The target was a NUDIX domain-containing protein from Alphaproteobacteria.

Target sequence: MTGRFPVSIKAVLLDQDIAPKDSVWLALNDRAEWELPGGRLEAGEQPPDCLRREVAEELGLNVAVGAILGSWVFEPIPQHPVVIIAYACQRLGQEDARLSAEHRAIARHPVVALAHLPLPGVYRHAIAEALCR

Starting minibinder sequence: SDEDEAVVVVEVRKVDGERIARIVIRFRGLETTIIVPEKQLPFMLNYIHKLYTGMGARVKLFIYVYNN

Predicted structure:
Amino acid sequence: MTGRFPVSIKAVLLDQDIAPKDSVWLALNDRAEWELPGGRLEAGEQPPDCLRREVAEELGLNVAVGAILGSWVFEPIPQHPVVIIAYACQRLGQEDARLSAEHRAIARHPVVALAHLPLPGVYRHAIAEALCR
Amino acid sequence: SDEDEAVVVVEVRKVDGERIARIVIRFRGLETTIIVPEKQLPFMLNYIHKLYTGMGARVKLFIYVYNN
Repeated sequence: MTGRFPVSIKAVLLDQDIAPKDSVWLALNDRAEWELPGGRLEAGEQPPDCLRREVAEELGLNVAVGAILGSWVFEPIPQHPVVIIAYACQRLGQEDARLSAEHRAIARHPVVALAHLPLPGVYRHAIAEALCR
Repeated sequence: SDEDEAVVVVEVRKVDGERIARIVIRFRGLETTIIVPEKQLPFMLNYIHKLYTGMGARVKLFIYVYNN
């Protein structure tokens, strides 16, 4: 197998203002699977800029982009692999999240309750990496 | 309330020209918030019901619809 892989930049945005449990922001895609917010890296863009743009578009939130958590090849659709690069992110403001037209839903889920969601393992792993910090 | 009870509160309001449902679910000391267009609410409520009953919950639903 040879070729070029699309790159998707993903945010792990933990909401640490709600004690005692961490929660993570997720978006529901057209396949009815939860995914980390973010999207396709575009020409002329660096990964942190991609995340700021995508999170603002998808959640209506401004974020600071922190440490890289890892990168993986993920095949959400058979024969269509994507390189996922995940970053830890923190909210910069107090505004409420807002739904965009690009997703069926957005949600703030307690991290300890993720096991029951249709949430791909690549995103679960990225969330776990963020929590280890 | 009972530890096996999942309390689901839905508020439907107009937000930025769109009818949006904000769903707050409280279950076993945890809180989940879901934001979904009103037109998707029936799908989302069915999804929530299946998810939480699969975790052993009894679902108690409250829906508040506002005109604006």

Every structure and outcome reported here was computed with a predictive model, and none was measured.

The first variant carried glutamine in place of Leu51, a binder helix residue that rested against target His116. Its predicted affinity was similar to that of the incumbent, the best design so far, which at this point was the starting sequence. Glutamine only grazed target His116 and Leu117, suggesting that close hydrophobic contact here was dispensable. Leucine was retained.

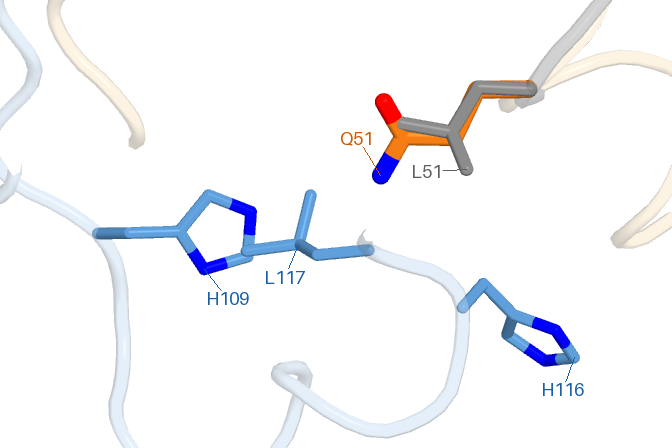
Glutamine (orange) in place of binder Leu51 (gray), with target His109, His116 and Leu117 in blue. The close-ups each come from a single predicted structure, whose polar contacts are dashed; the text follows the consensus of the predictions, so the two can differ.

The next variant combined tryptophan in place of Val36, which met target Ala105 from the binder's third strand, with tyrosine in place of Phe43, a helix residue that brushed target Leu28 and Ala32. With both included, the binder was predicted to underperform the incumbent by a wide margin. No reliable bound arrangement emerged. Tryptophan may have been too bulky for the site, but the two mutations were not separated.

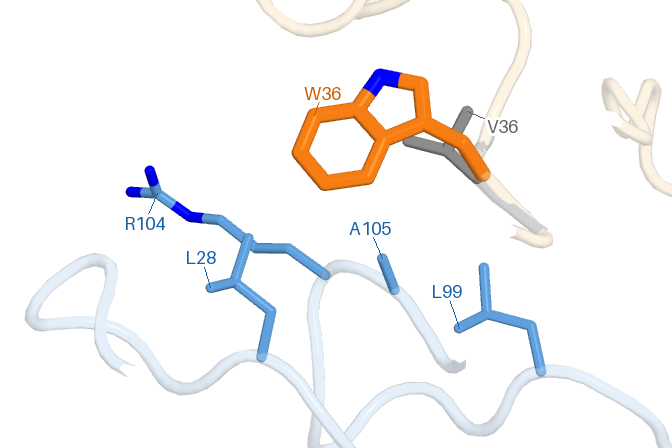
Tryptophan in place of binder Val36, with target Leu28, Leu99, Arg104 and Ala105.

Isoleucine was then tried in place of Thr33, a third-strand residue whose backbone hydrogen-bonded to that of target Arg108. With this mutation, modelled binding was stronger, and the variant became the incumbent. The backbone bond persisted, the new side chain lay against Arg108, and binder Ile35 gained contact with target Ala97. Isoleucine, which like threonine suits a strand, probably offered more nonpolar surface to the arginine's hydrocarbon stem.

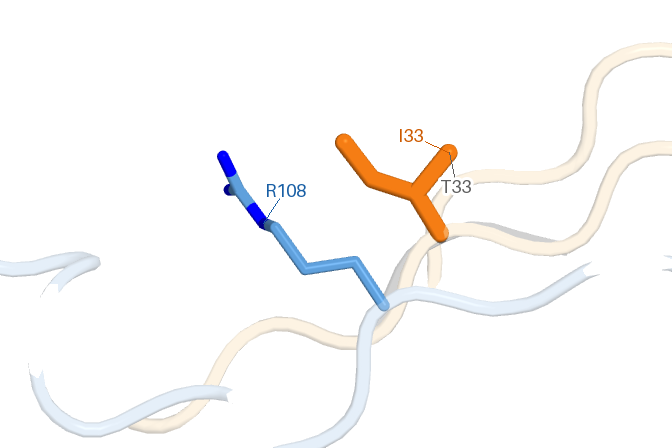
Isoleucine in place of binder Thr33, with target Arg108.

Two mutations on the same strand followed: valine in place of Glu31, which formed a salt bridge with target Arg108, and arginine in place of Pro37, which leaned on target Leu99. Introducing them gave tighter predicted binding, and both were carried forward. Arg37 kept the Leu99 contact and hydrogen-bonded to the backbone of target loop residues Ser100 and His103. Val31 scarcely reached target Arg108 and Pro110, while binder Asp16 lost its salt bridge to target Arg98 and binder Thr32 its hydrogen bond to target His109. The new loop bonds plausibly outweighed these losses, although this variant alone could not apportion credit.

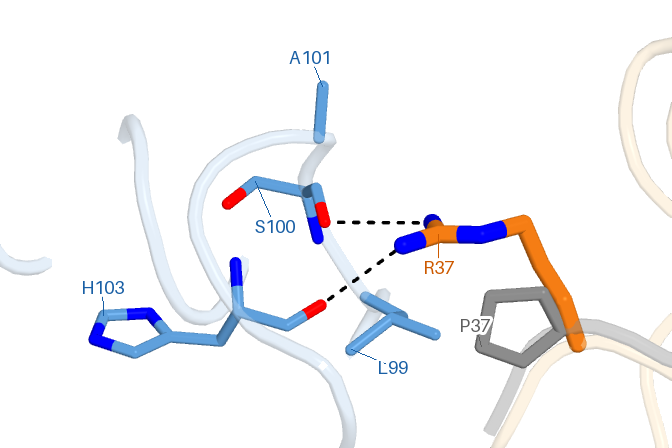
Arginine in place of binder Pro37, with target Leu99, Ser100, Ala101 and His103.

Asparagine in place of Asp16, a binder loop residue now only skimming target Arg98, was paired with glutamine in place of Arg37, which held the target loop. Predicted affinity was lower than the incumbent's. Asn16 remained marginal, and Gln37 made only glancing contact with target Leu99, Ala101 and Arg104. Loss of the arginine's interactions seemed the likelier cause.

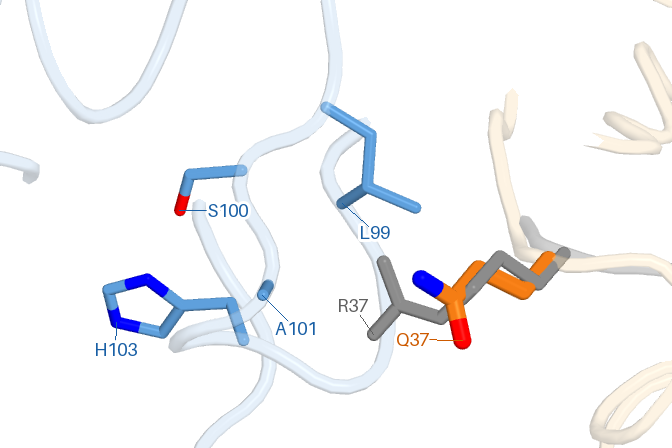
Glutamine in place of binder Arg37, with target Leu99, Ser100, Ala101 and His103.

Asparagine in place of Arg37 altered only the residue that engaged target Leu99, Ser100 and His103. With it included, the binder was expected to fall short of the incumbent. Asn37 hardly reached Leu99 and formed neither loop bond. Contacts of binder Ile33 and Ile35 with target Arg108 and Ala97 also lapsed, although binder Val31 gained one with target Pro20. Asparagine can donate hydrogen bonds, but was probably too short to deliver them here.

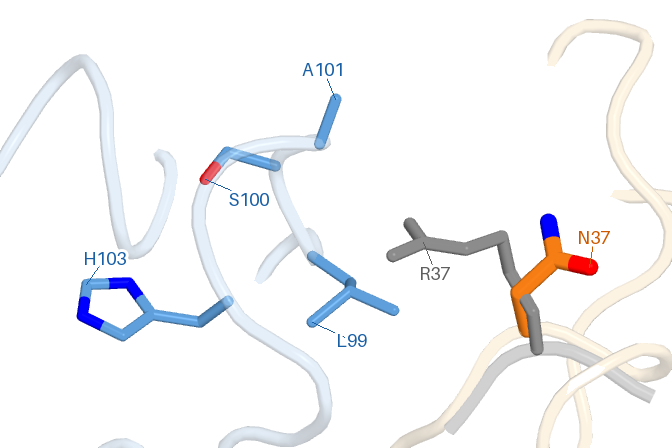
Asparagine in place of binder Arg37, with target Leu99, Ser100, Ala101 and His103.

Another variant had threonine in place of Ile33, which lay along target Arg108, and leucine in place of Met55, which met target His116 from the helix. With these in place, computed binding was about the same, and the incumbent stood. Thr33 kept only the backbone bond, while Leu55 preserved the His116 contact. Given the earlier gain from isoleucine, either leucine compensated or position 33 mattered less in this background.

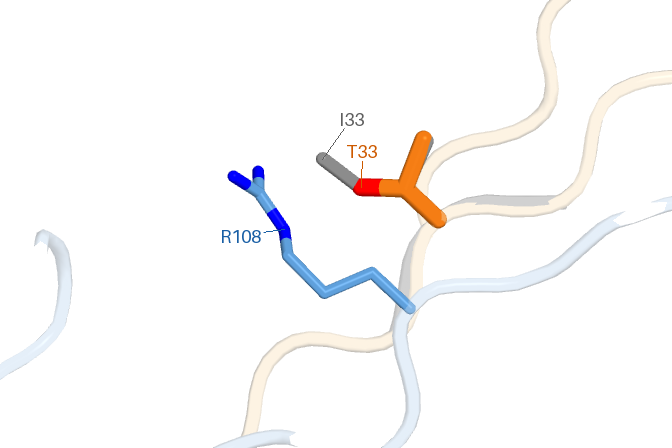
Threonine in place of binder Ile33, with target Arg108.

Proline was next put in place of Val31, which sat at the fringe of target Arg108 and Pro110. Its introduction left predicted binding steady, and valine stayed. Pro31 settled against target Asp17, whereas binder Leu30 lost contact with target Val112, so the gain and loss may have cancelled.

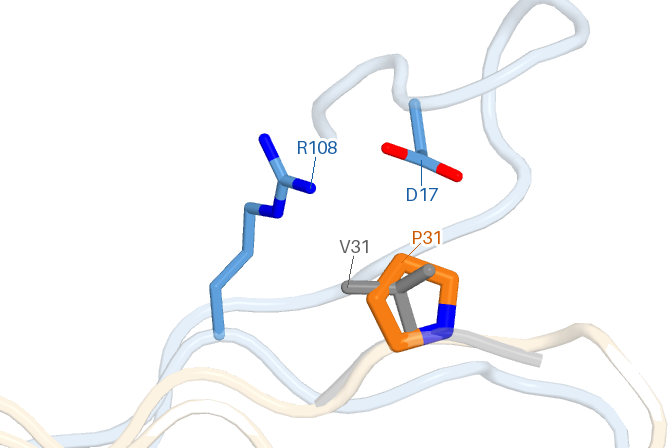
Proline in place of binder Val31, with target Asp17 and Arg108.

Methionine in place of Ile34, a strand residue adjoining target Ala107, came together with methionine in place of Arg37, the partner of the target loop. Modelled affinity relative to the incumbent was lower. Met34 reached both Ala107 and Trp34 of the target, and Met37 still covered target Leu99 but made no loop bonds. Binder Val31 gained contact with target Pro20, and binder Ile33 lost its packing against target Arg108. The missing hydrogen bonds were a plausible cause, though neither mutation was isolated.

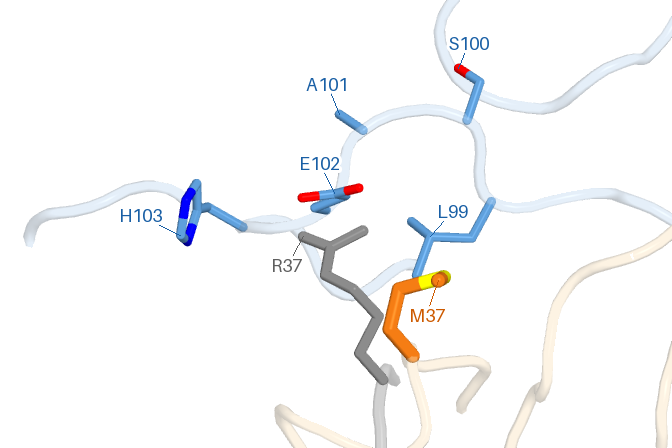
Methionine in place of binder Arg37, with target Leu99, Ser100, Ala101, Glu102 and His103.

Histidine was tested in place of Thr32, a strand residue lying against target His109. The resulting binder was predicted to track the incumbent closely and was not adopted. His32 contacted target His109 and Pro110, binder Asp16 regained its salt bridge with target Arg98, and binder Tyr47 reached target Leu117. Binder Leu51 and Met55, however, both lost their packing against target His116, perhaps offsetting those gains.

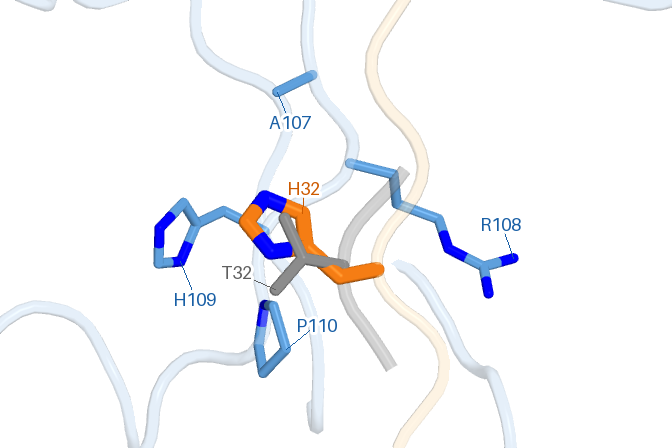
Histidine in place of binder Thr32, with target Ala107, Arg108, His109 and Pro110.

Glutamate in place of Thr32, beside target His109, was then combined with glutamine in place of the loop-binding Arg37. With this pair, predicted binding was weaker than the incumbent's. Glu32 both touched and hydrogen-bonded to His109, and the salt bridge from binder Asp16 to target Arg98 returned, but Gln37 again only brushed target Leu99, Ala101 and Arg104. The added polar contacts apparently could not replace the hold on the loop.

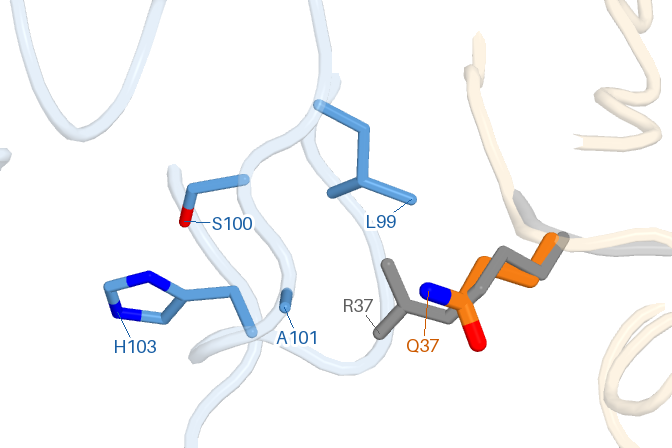
Glutamine in place of binder Arg37, with target Leu99, Ser100, Ala101 and His103.

Arginine was introduced in place of Ile34, which abutted target Ala107. The result was far looser modelled binding. Arg34 skimmed target Trp34, Ile106, Ala107, His109 and Leu117 without fitting snugly against any. This largely nonpolar patch probably offered nothing to repay the cost of stripping water from a charged group.

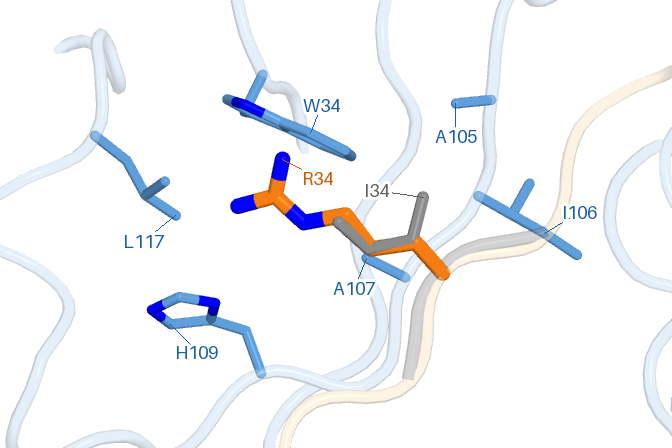
Arginine in place of binder Ile34, with target Trp34, Ala105, Ile106, Ala107, His109 and Leu117.

The following variant had isoleucine in place of Thr32, the neighbor of target His109. Its predicted affinity was lower than the incumbent's. Ile32 contacted target His109 and Pro110, just as the tolerated histidine had, so the contacts did not explain the decline. A preference for a polar side chain was one possibility.

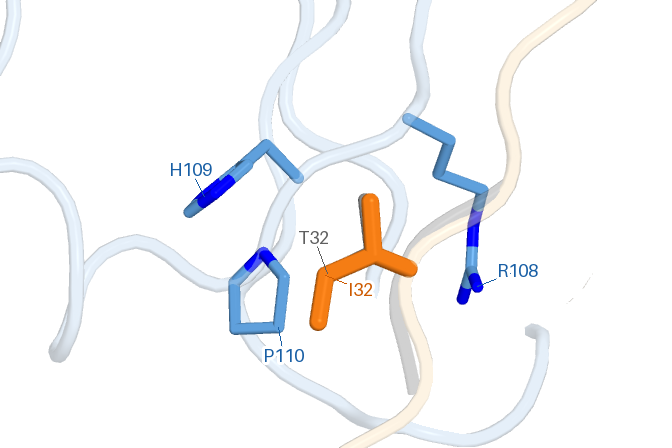
Isoleucine in place of binder Thr32, with target Arg108, His109 and Pro110.

Isoleucine was also tried in place of Val36, which faced target Ala105. With it included, the binder was expected to perform much like the incumbent, which was retained. Ile36 kept the Ala105 contact, and binder Asp16 recovered its salt bridge to target Arg98 without evident benefit. The site seemed to have room for an extra carbon.

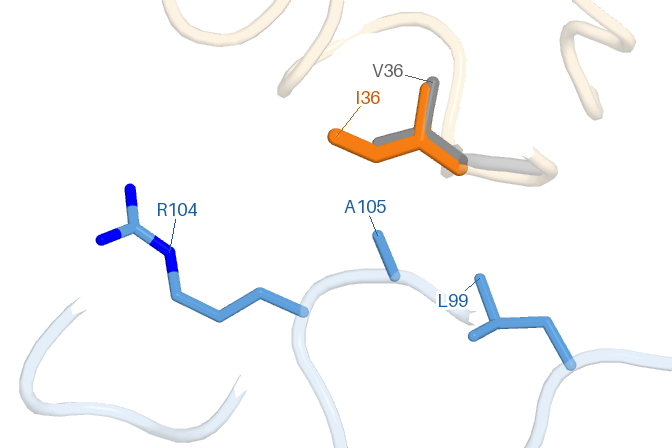
Isoleucine in place of binder Val36, with target Leu99, Arg104 and Ala105.

Leucine in place of Val36 changed the branching of the side chain next to target Ala105. With leucine present, computed binding was about the same, and valine again stayed. Leu36 maintained that contact, suggesting that moderately sized aliphatic residues were interchangeable here.

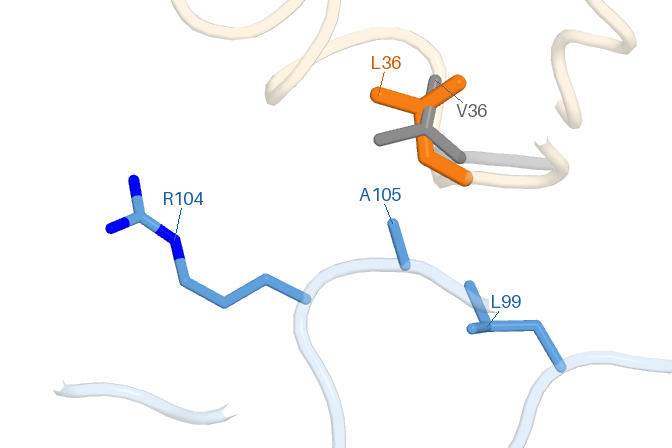
Leucine in place of binder Val36, with target Leu99, Arg104 and Ala105.

Leucine was then put in place of Arg37, which lay across target Leu99 and bonded to the backbone of target Ser100 and His103. Introducing it loosened predicted binding. Leu37 preserved only the Leu99 contact, and binder Gln40 lost a hydrogen bond to target Arg104. Hydrophobic contact alone appeared insufficient at position 37.

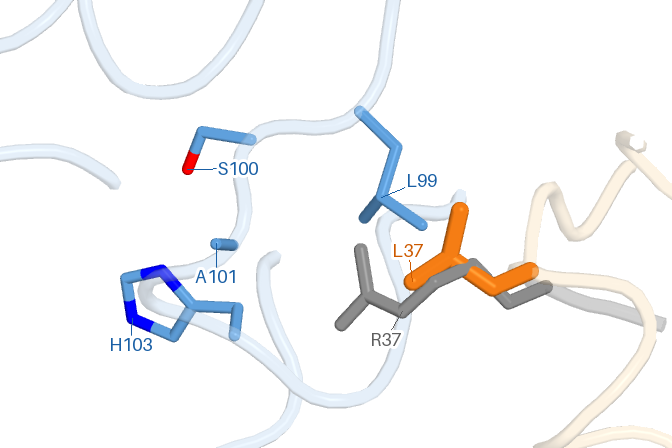
Leucine in place of binder Arg37, with target Leu99, Ser100, Ala101 and His103.

Aspartate in place of Gln40 altered the helix residue that hydrogen-bonded to target Arg104. Predicted affinity was higher, and this variant became the incumbent. Asp40 lost the hydrogen bond and only grazed Arg104, so direct contacts did not account for the gain. Longer-range attraction between the carboxylate and the positively charged arginine may have contributed.

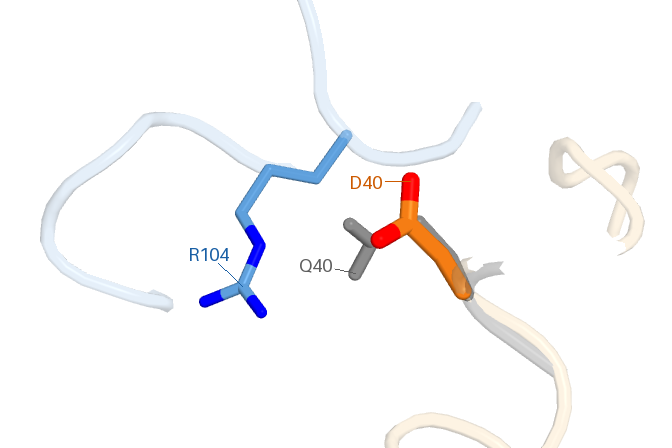
Aspartate in place of binder Gln40, with target Arg104.

On that background, threonine in place of Ile33, which rested on target Arg108, was combined with alanine in place of Arg37, which gripped the target loop. With both included, the binder was predicted to underperform the incumbent. Thr33 kept only its backbone bond, and Ala37 scarcely met target Leu99. Binder Ile34 gained packing against target Ala107 and binder Asp40 a salt bridge with target Arg104, while binder Val31 lost contact with target Asp17. Earlier variants pointed to the missing arginine as the cause, though threonine may have shared in it.

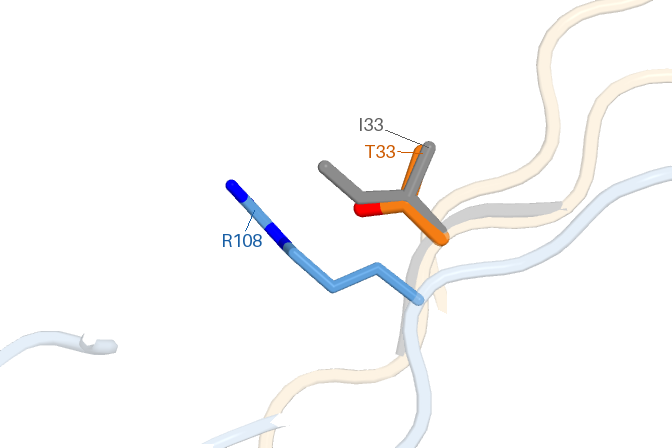
Threonine in place of binder Ile33, with target Arg108.

The best design overall therefore carried valine in place of Glu31, isoleucine in place of Thr33, arginine in place of Pro37 and aspartate in place of Gln40. Its predicted binding was far better than that of the starting design, and its interface was modelled with confidence.

Final sequence: SDEDEAVVVVEVRKVDGERIARIVIRFRGLVTIIIVREKDLPFMLNYIHKLYTGMGARVKLFIYVYNN

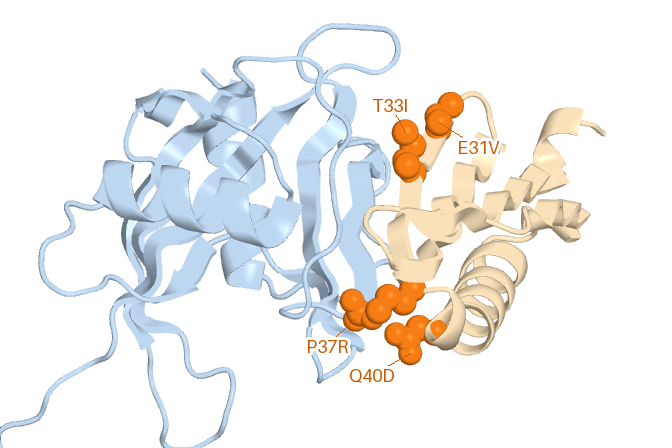
The whole final complex, with the target pale blue, the binder pale orange and side chains that differ from the start as orange spheres.

The predictions favored a binder strand paired with a target strand, through backbone hydrogen bonds from binder Ile33 and Ile35 to target Arg108 and Ile106, reinforced by nonpolar side-chain contacts. At one end, binder Leu30 covered target Pro110 and Val112. At the other, binder position 37 showed the clearest preference: arginine, long enough to lie across target Leu99 and donate hydrogen bonds to the loop backbone. From the binder helix, Phe43 met target Leu28 and Arg104, Tyr47 engaged target Trp34 and Pro118, and Leu51 and Met55 rested on target His116.

Elsewhere on the binder, the predictions favored aspartate at position 40, near target Arg104, a moderate aliphatic residue at 36, threonine or histidine over isoleucine at 32, and a nonpolar residue at 34, while positions 31, 51 and 55 appeared more permissive. They argued against shorter or purely hydrophobic replacements for Arg37, against arginine at 34, and against combining tryptophan at 36 with tyrosine at 43.